Changing a nanobody against R-spondin-2, mutant by mutant

The surface this nanobody covers on R-spondin-2 is a set of short strands and their neighboring loops. It offers exposed phenylalanine rings, backbone groups available for hydrogen bonding, and a few charged side chains. All structures here are computed, and every effect on binding reflects how a structure prediction model judges the interface, with nothing measured.

Target sequence: ETGICKGCLSCSKDNGCSRCQQKLFFFLRREGMRQYGECLHSCPSGYYGHRAPDMNRCARCRIENCDSCFSKDFCTKCKVGFYLHRGRCFDECPDGFAPLDETMECVEGTHHHHHHHHHH

Starting nanobody: QVQLVESGGGLVQAGGSLRLSCTASGYTSGIYVMAWYRQAPGKERELVAAIMRSGNTGYADSVKGRFTISRDNTKNTVSLQMDSLKPEDTAVYYCNAMFRDPVTGGNYYFWGQGTQVTVSS

Predicted complex (target, then binder):
């Protein structure tokens, strides 16, 4: 078992996989004019693994202003110009948080009178 | 190859508290997100809380204000503090980790075996 039928419970030459082994994710891939199913251990960039009773799938991340996500409702990386806070992407950070352009995240705190000293 | 080991499940009366813990071992340097899911009998597995390496968190609406997720990146440990527990919180709780392949950008998911939480009235 090689190529597009790897990990499949059902497979055909014309359409690839139509059902996957329980632990794998079904992914519908498009290459040029061809569309076929694959069974993957990991979902490609821009997709998240959606577990469902009938079959696990790679589902497209559709969170607003989000480039990649962990799940339907939890973004992990926002588009440039947006900042991640609590799984969503905002053009401004909420009170008590500041934007960090290196990561596109809202980070807690300010640096008023703040020095990096470790104490508890 | 990542192993997730959960602990802290059990039986508790409504209004009580439990703390779940999950430690990742093996090849852990790529773990980007750690999370807790739960599955009650007859229901689909649902995301309860997630936390990124950076500390960014997210919660299901049904647990906001009652549950707190936290993470120790040096020990690759995630904890779920569950307060004000209700019978509706009864479920098997699963630890989940997402590894991001630095070359392909693909997301891999690893699961623990689950720990039972039972909240009696």
């Amino acid at each position: 078992e090689t190529g597009i039928c790897k990990g499949c419970l059902s497979c055909s030459k014309d359409n690839g996989c139509s059902r996957c082994q329980q632990k794998l994710f079904f992914f519908l891939r498009r290459e040029g004019m061809r569309q076929y199913g694959e069974c993957l251990h990991s979902c490609p960039s821009g997709y998240y693994g959606h577990r469902a009773p009938d079959m696990n799938r790679c589902a497209r991340c559709r969170i607003e202003n989000c480039d990649s996500c962990f799940s339907k409702d939890f973004c992990t990386k926002c588009k440039v110009g947006f900042y991640l806070h609590r799984g969503r992407c905002f053009d401004e950070c909420p009170d008590g948080f500041a934007p960090l352009d290196e990561t596109m995240e809202c980070v807690e705190g300010t640096h008023h009178h703040h020095h990096h000293h470790h104490h508890h | 190859q990542v192993q997730l080991v959960e602990s802290g499940g059990g039986l508790v009366q409504a209004g009580g508290s439990l703390r779940l813990s999950c430690t990742a071992s093996g090849y852990t340097s790529g773990i980007y997100v750690m999370a807790w899911y739960r599955q009650a009998p007859g229901k689909e597995r649902e995301l309860v809380a997630a936390i990124m390496r950076s500390g960014n968190t997210g919660y299901a609406d049904s647990v906001k204000g009652r549950f707190t997720i936290s993470r120790d990146n040096t020990k690759n440990t995630v904890s779920l503090q569950m307060d004000s527990l209700k019978p509706e919180d009864t479920a098997v709780y699963y630890c989940n980790a997402m590894f991001r392949d630095p070359v392909t950008g693909g997301n891999y998911y690893f699961w623990g075996q689950g720990t039972q939480v039972t909240v009696s009235s």

Numbering runs sequentially along each chain, with no antibody scheme applied. At the start, the binder's Val33, Ala35, Tyr37, Leu47, Ala50, Met98 and Tyr109 gather around target Phe70. The binder's CDR2 loop covers target Phe74, Thr76 and Leu84 and reaches target Glu105, while CDR3 runs beside the target loop from His41 to Cys43. Each mutant is made from the best design so far and compared with it.

1. Val33 to Glu, in CDR1, is predicted to destabilize the complex severely. The valine rests against target Phe70, and with glutamate in its place the model cannot position the binder reliably. A likely reason is that a carboxylate gives up water to sit beside the ring, while the snug nonpolar contact of valine is lost.

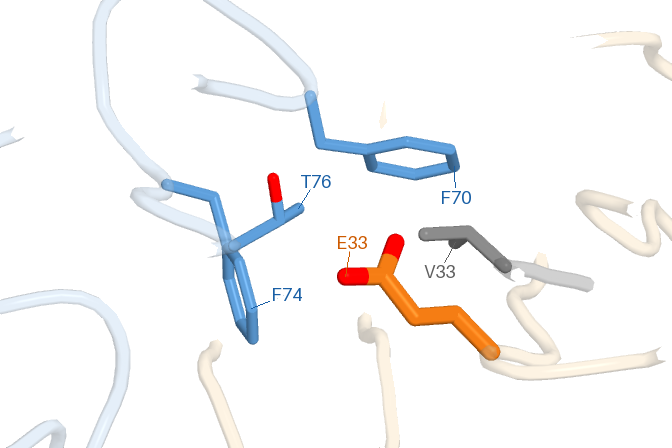
Val33 to Glu beside target Phe70, Phe74 and Thr76, with the old side chain in gray, the new one in orange and target residues in blue. Dashes in these pictures mark polar contacts in a single prediction; some don't hold up in repeat predictions, and the text doesn't count them.

2. With Thr57 to Asn, in CDR2, the nanobody is more likely to bind, by the model, and the change is kept. Either residue only grazes target Phe74, Arg86 and Gly87. Next door, however, binder Asn56 gains hydrogen bonds to the backbone of target Leu84 and Arg86. Meanwhile binder Glu44 loses contact with target Pro53, and binder Leu47 with target Phe70. The benefit may be indirect, coming from a better seating of CDR2.

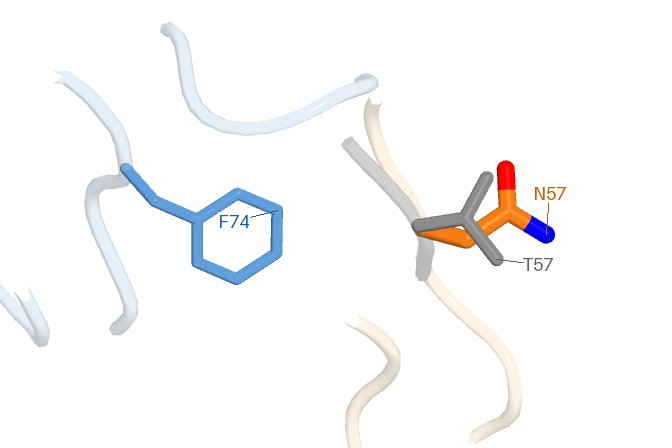
Thr57 to Asn, shown with target Phe74.

3. Val33 to Ser makes binding less likely in the model and is dropped. The valine's contact with target Phe70 gives way to an uncertain placement of the whole binder. Serine is small and uncharged, so charge cannot be the whole story at this position. Together with the glutamate result, this suggests a need for nonpolar surface against the ring.

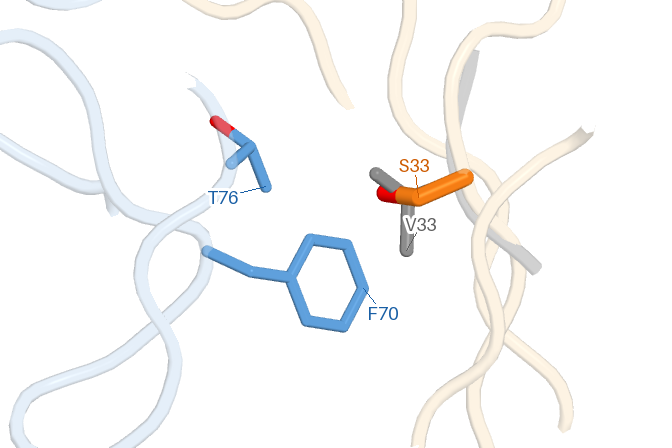
Val33 to Ser near target Phe70 and Thr76.

4. Asn96 to Gln, at the base of CDR3, is predicted to destabilize the complex, so asparagine stays. The longer amide turns a marginal contact with target Phe70 into a full one, and binder Glu44 meets target Pro53 again. These added contacts do not explain the result, though pressing a polar group farther into a nonpolar site could carry a cost.

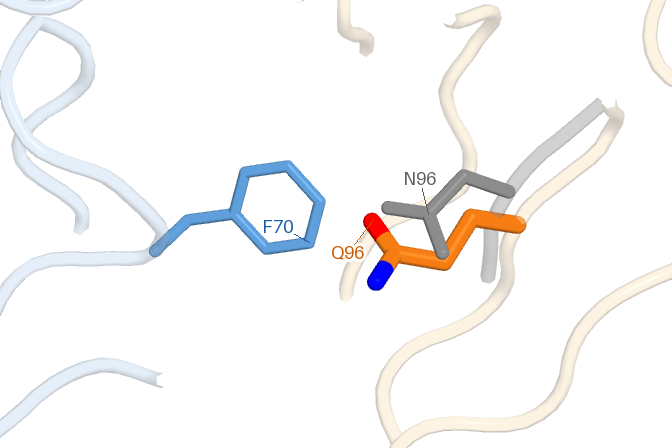
Asn96 to Gln next to target Phe70.

5. Ala50 to Arg in CDR2, together with Tyr108 to Arg in CDR3, gives a mutant that is far less likely to bind, by the model. Beforehand, the alanine nestles against target Phe70 and Phe74, and the tyrosine lies on target His41 and Ser42. Afterward there is no dependable docking. A long, charged side chain seems ill suited to the space by the two rings, but either change could be responsible, and neither is kept.

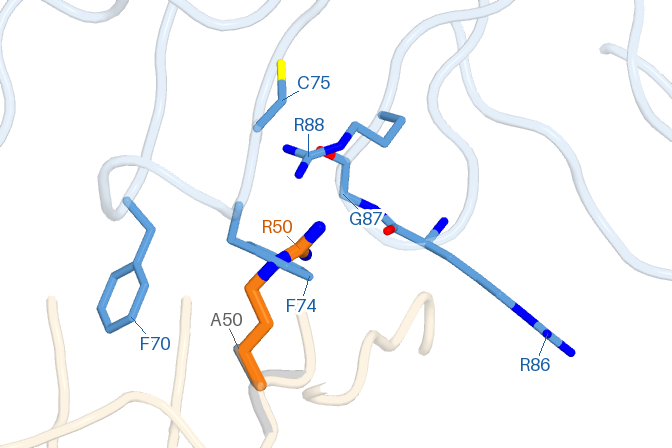
Ala50 to Arg, with the mutant laid onto the earlier design's pose, among target Phe70, Phe74, Cys75, Arg86, Gly87 and Arg88.

6. Met52 to Lys, in CDR2, brings a large predicted destabilization and is discarded. Methionine spans target Phe74, Thr76 and Leu84, whereas the lysine mutant finds no convincing position on the target. Both side chains are long and flexible, which points to the charged tip as the trouble on this mostly nonpolar patch.

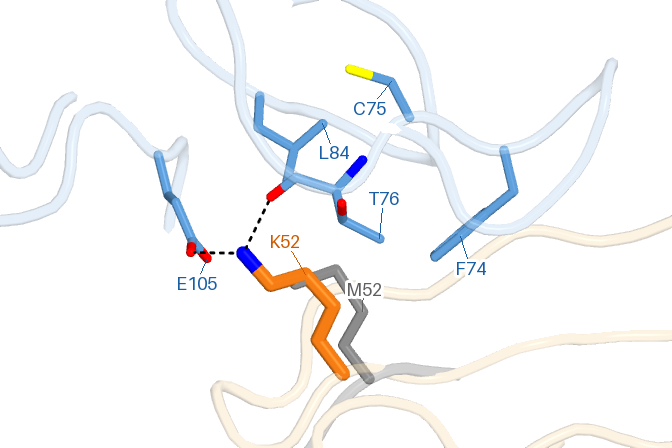
Met52 to Lys with target Phe74, Cys75, Thr76, Leu84 and Glu105.

7. Ala35 to Gly, in CDR1, lowers the modelled likelihood of binding, and alanine is retained. Its methyl group touches target Phe70, while glycine holds no consistent contact with the target. Binder Leu47 returns to the ring without making up the difference. Removing the methyl probably leaves a small gap, and may also loosen the binder's backbone.

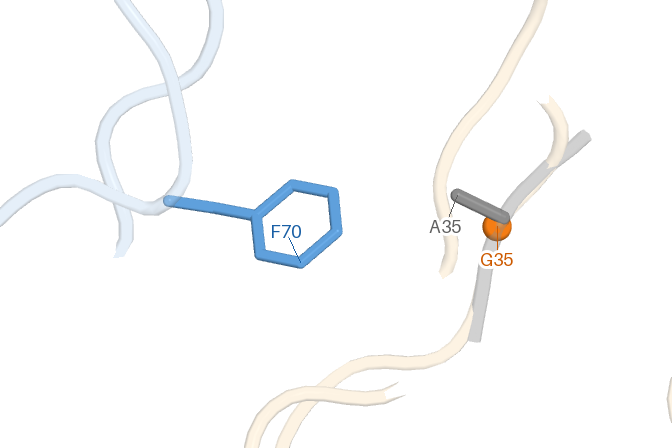
Ala35 to Gly beside target Phe70.

8. Tyr109 to Pro, in CDR3, is predicted to destabilize the complex and is not carried forward. Tyrosine lies against target Phe25, Gly49 and Phe70 and hydrogen bonds to the backbone of the last two. Proline keeps only the Phe25 contact, and binder Tyr108 slips off target Ser42. Binder Leu47 gains contact with target Phe70, and binder Asn56 bonds to the backbone of target Cys106, but these apparently cannot replace a residue that provides both an aromatic surface and polar anchoring.

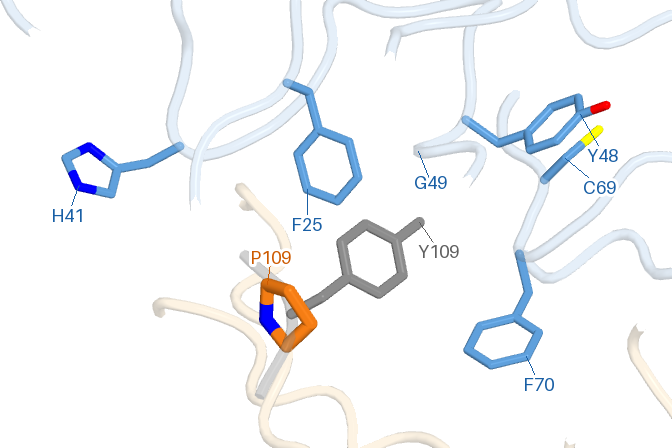
Tyr109 to Pro among target Phe25, His41, Tyr48, Gly49, Cys69 and Phe70.

9. Ala50 to Trp and Asn57 to Trp, both in CDR2, leave the nanobody much less likely to bind, by the model, and both are dropped. Ala50 sits against target Phe70 and Phe74, and Asn57 only skims the target. With the two tryptophans, the model settles on no trustworthy arrangement. Crowding at position 50 is plausible, since even a nonpolar side chain needs room, but the pair cannot be separated.

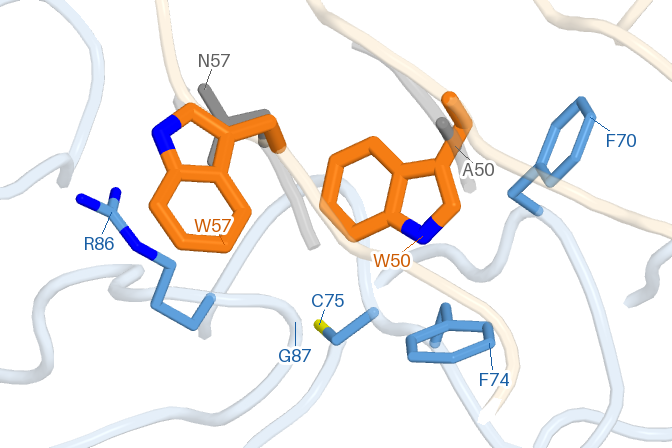
Ala50 to Trp and Asn57 to Trp with target Phe70, Phe74, Cys75, Arg86 and Gly87.

10. Asn56 to Tyr, in CDR2, leaves predicted stability about the same, so asparagine remains. It touches target Leu84 and hydrogen bonds to target Glu105 and to the backbone of target Leu84 and Arg86. Tyrosine instead lies against target Phe74, Leu84 and His85 and bonds to the backbone of target Cys75 and Gly87, while binder Met52 loses target Leu84. This looks like an even trade between two ways of using the same site.

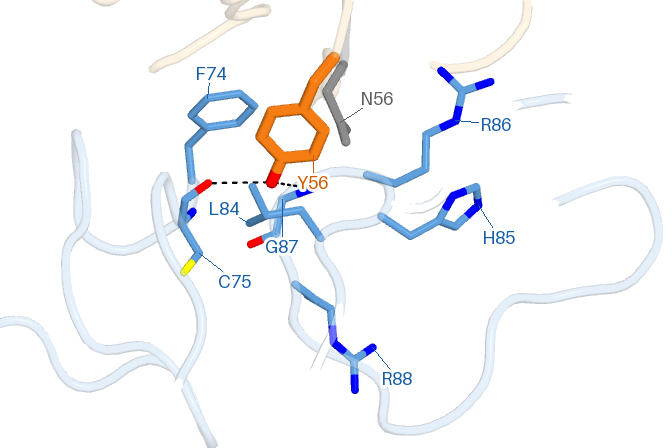
Asn56 to Tyr with target Phe74, Cys75 and the stretch from Leu84 to Arg88.

11. Gly58 to Ala in CDR2, combined with Tyr108 to Trp in CDR3, is predicted to destabilize the complex, and the mutant is set aside. Alanine makes fuller contact with target Phe74 and Arg86 than glycine does. Tryptophan stays on target His41 and Ser42 and adds a hydrogen bond to that serine. However, binder Tyr109 loses target Phe25, so local gains may come at the price of disturbing a neighbor. This mutant alone cannot say which change is responsible.

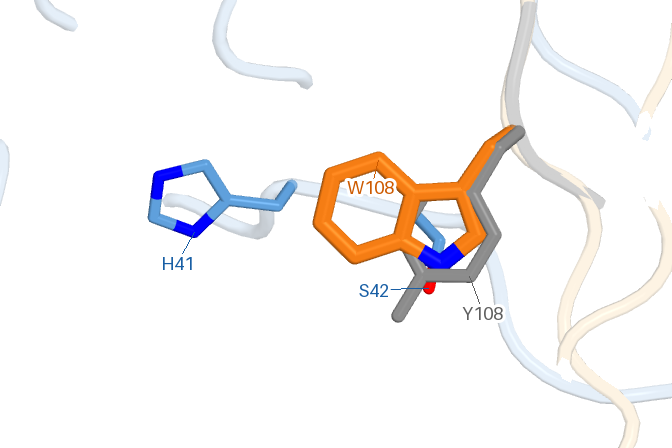
Tyr108 to Trp beside target His41 and Ser42.

12. Gly105 to Thr and Asn107 to Gln, both in CDR3, are predicted to stabilize the complex greatly, making this the best design so far. Threonine lightly brushes target Cys43 and Ser45, where glycine has no lasting contact. Glutamine preserves the main-chain hydrogen bond between position 107 and target Cys43 and adds a bond to the backbone of target Cys69. Its extra methylene may let it tie the target's loop and strand to one binder residue, although the gain belongs to the pair.

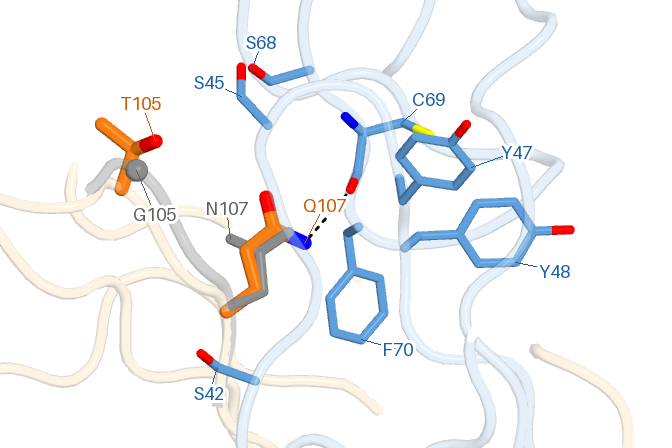
Asn107 to Gln and Gly105 to Thr with target Ser42, Ser45, Tyr47, Tyr48, Ser68, Cys69 and Phe70.

13. After Gln107 to Leu, the model finds binding far less likely, and glutamine stays. The hydrogen bonds to target Cys43 and Cys69 both disappear, leaving leucine in faint contact with target Ser42, Cys43, Tyr47 and Cys69. Leucine has similar bulk but no amide, so this site seems to call for a side chain that can bond to exposed backbone.

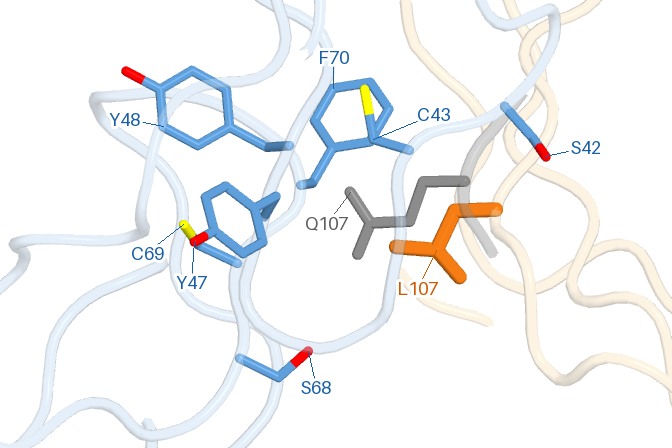
Gln107 to Leu among target Ser42, Cys43, Tyr47, Tyr48, Ser68, Cys69 and Phe70.

14. Tyr32 to Leu, in CDR1, is predicted to stabilize the complex and is carried forward. Leucine keeps the contact with target Thr76 but gives up tyrosine's hydrogen bond to that residue's backbone. Binder Asn96 now settles against target Phe70. Perhaps the smaller side chain allows a closer fit around the ring, and that is worth more than the lost bond.

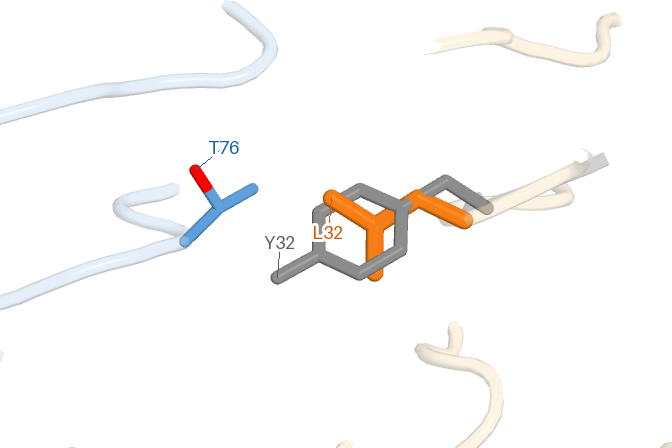
Tyr32 to Leu next to target Thr76.

15. Tyr109 to Arg sharply reduces the computed likelihood of binding and is rejected. Arginine still touches target Phe70 and bonds to the backbone of target Gly49 and Phe70, but loses tyrosine's close fit against target Phe25 and Gly49. Elsewhere, binder Leu32 and Arg100 lose their contact and hydrogen bond, respectively, with target Thr76, and binder Asn96 leaves target Phe70. Hydrogen bonds alone appear insufficient here, and both this mutant and the proline one suggest that the aromatic ring matters.

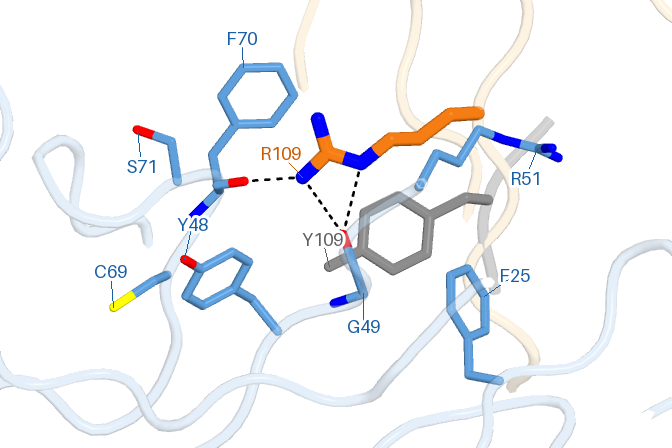
Tyr109 to Arg with target Phe25, Tyr48, Gly49, Arg51, Cys69, Phe70 and Ser71.

16. Gly58 to Ala, now alone, makes no appreciable difference to predicted binding, so glycine is kept. The methyl again firms up a glancing contact with target Phe74 and Arg86, to no evident benefit. This casts suspicion on Tyr108 to Trp in mutant 11, although the surrounding design has changed since then.

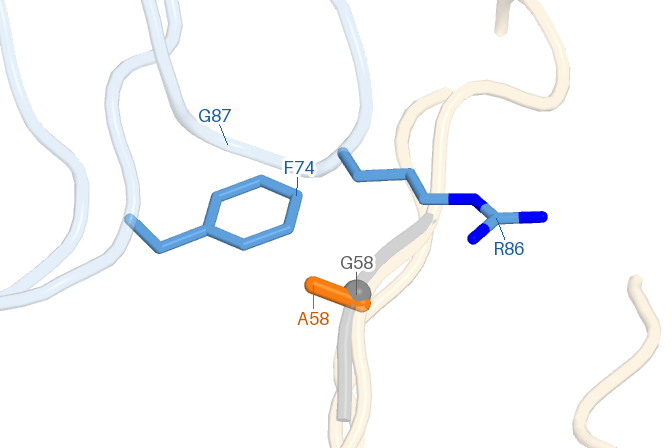
Gly58 to Ala near target Phe74, Arg86 and Gly87.

17. With Gly106 to Asn, in CDR3, the complex is predicted to be about as stable as before, and the change is not adopted. Glycine hardly reaches target Ser42 and Cys43, while asparagine rests on that cysteine. There seems to be room for a side chain, but little reward for this one.

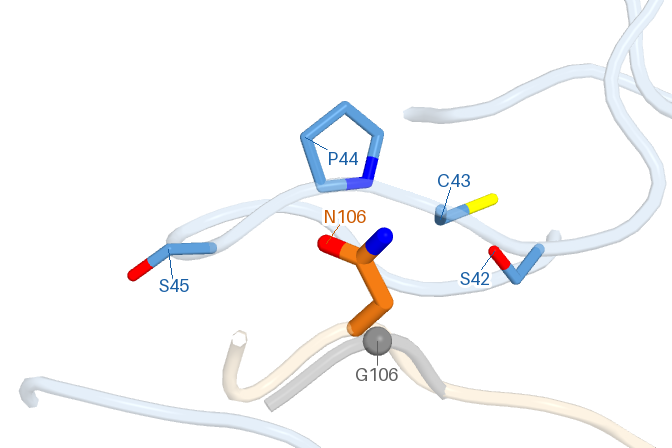
Gly106 to Asn along target Ser42, Cys43, Pro44 and Ser45.

18. Leu32 to Phe in CDR1, paired with Ala50 to Leu in CDR2, is predicted to destabilize the complex strongly, and neither is kept. Position 32 still meets target Thr76 and position 50 still meets target Phe70 and Phe74, but binder Asn96 loses target Phe70. Both changes add bulk, and either could hold the surfaces apart. The contacts alone do not account for so large an effect.

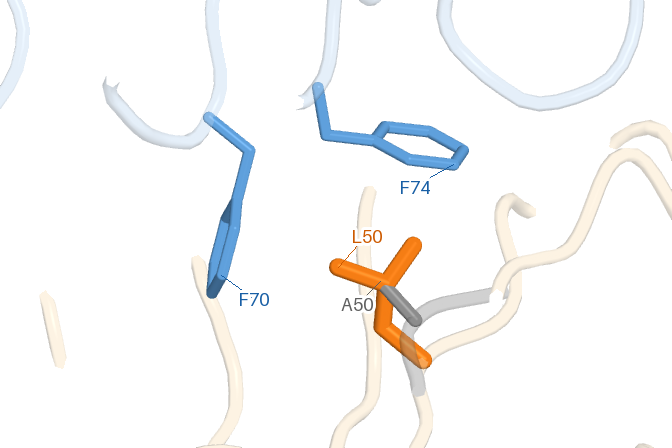
Ala50 to Leu beside target Phe70 and Phe74.

The best design overall is mutant 14, which carries Tyr32 to Leu, Thr57 to Asn, Gly105 to Thr and Asn107 to Gln. By the model, it is far more likely to bind than the starting nanobody, and its interface is predicted with confidence.

Final nanobody: QVQLVESGGGLVQAGGSLRLSCTASGYTSGILVMAWYRQAPGKERELVAAIMRSGNNGYADSVKGRFTISRDNTKNTVSLQMDSLKPEDTAVYYCNAMFRDPVTTGQYYFWGQGTQVTVSS

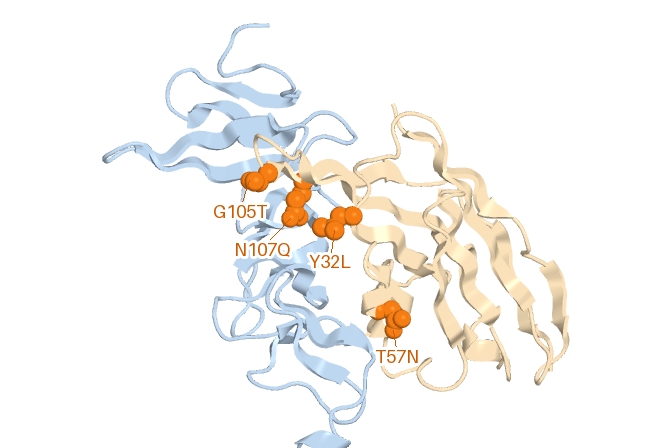
The whole final complex, with the target in pale blue, the binder in pale orange and the side chains that differ from the start as orange spheres.

So what does this target want? The predictions favor a close, largely nonpolar fit around target Phe70 and Phe74, supplied by binder Val33, Ala35, Tyr37, Ala50, Met52 and Met98. They disfavor polar or charged replacements at 33, a charge at 52 and loss of the methyl at 35. Alanine is the safest choice at 50, since every mutant with something larger there fares far worse, though each also carries a second change. At binder position 32, against target Thr76, leucine is preferred to tyrosine.

Around that core, the predictions favor hydrogen bonds to the target's backbone. Binder Tyr109 combines them with an aromatic ring, and neither proline nor arginine replaces it. Binder Gln107, introduced with Thr105, links target Cys43 and Cys69 in a way leucine cannot. In CDR2, asparagine is favored over threonine at 57, and either asparagine or tyrosine serves at 56. Binder Asn96 and Tyr108 are best left alone on this evidence. Avoid adding bulk simply to touch more of the target, because the larger side chains tried at binder positions 58, 96 and 106 all make fuller contact without improving predicted binding.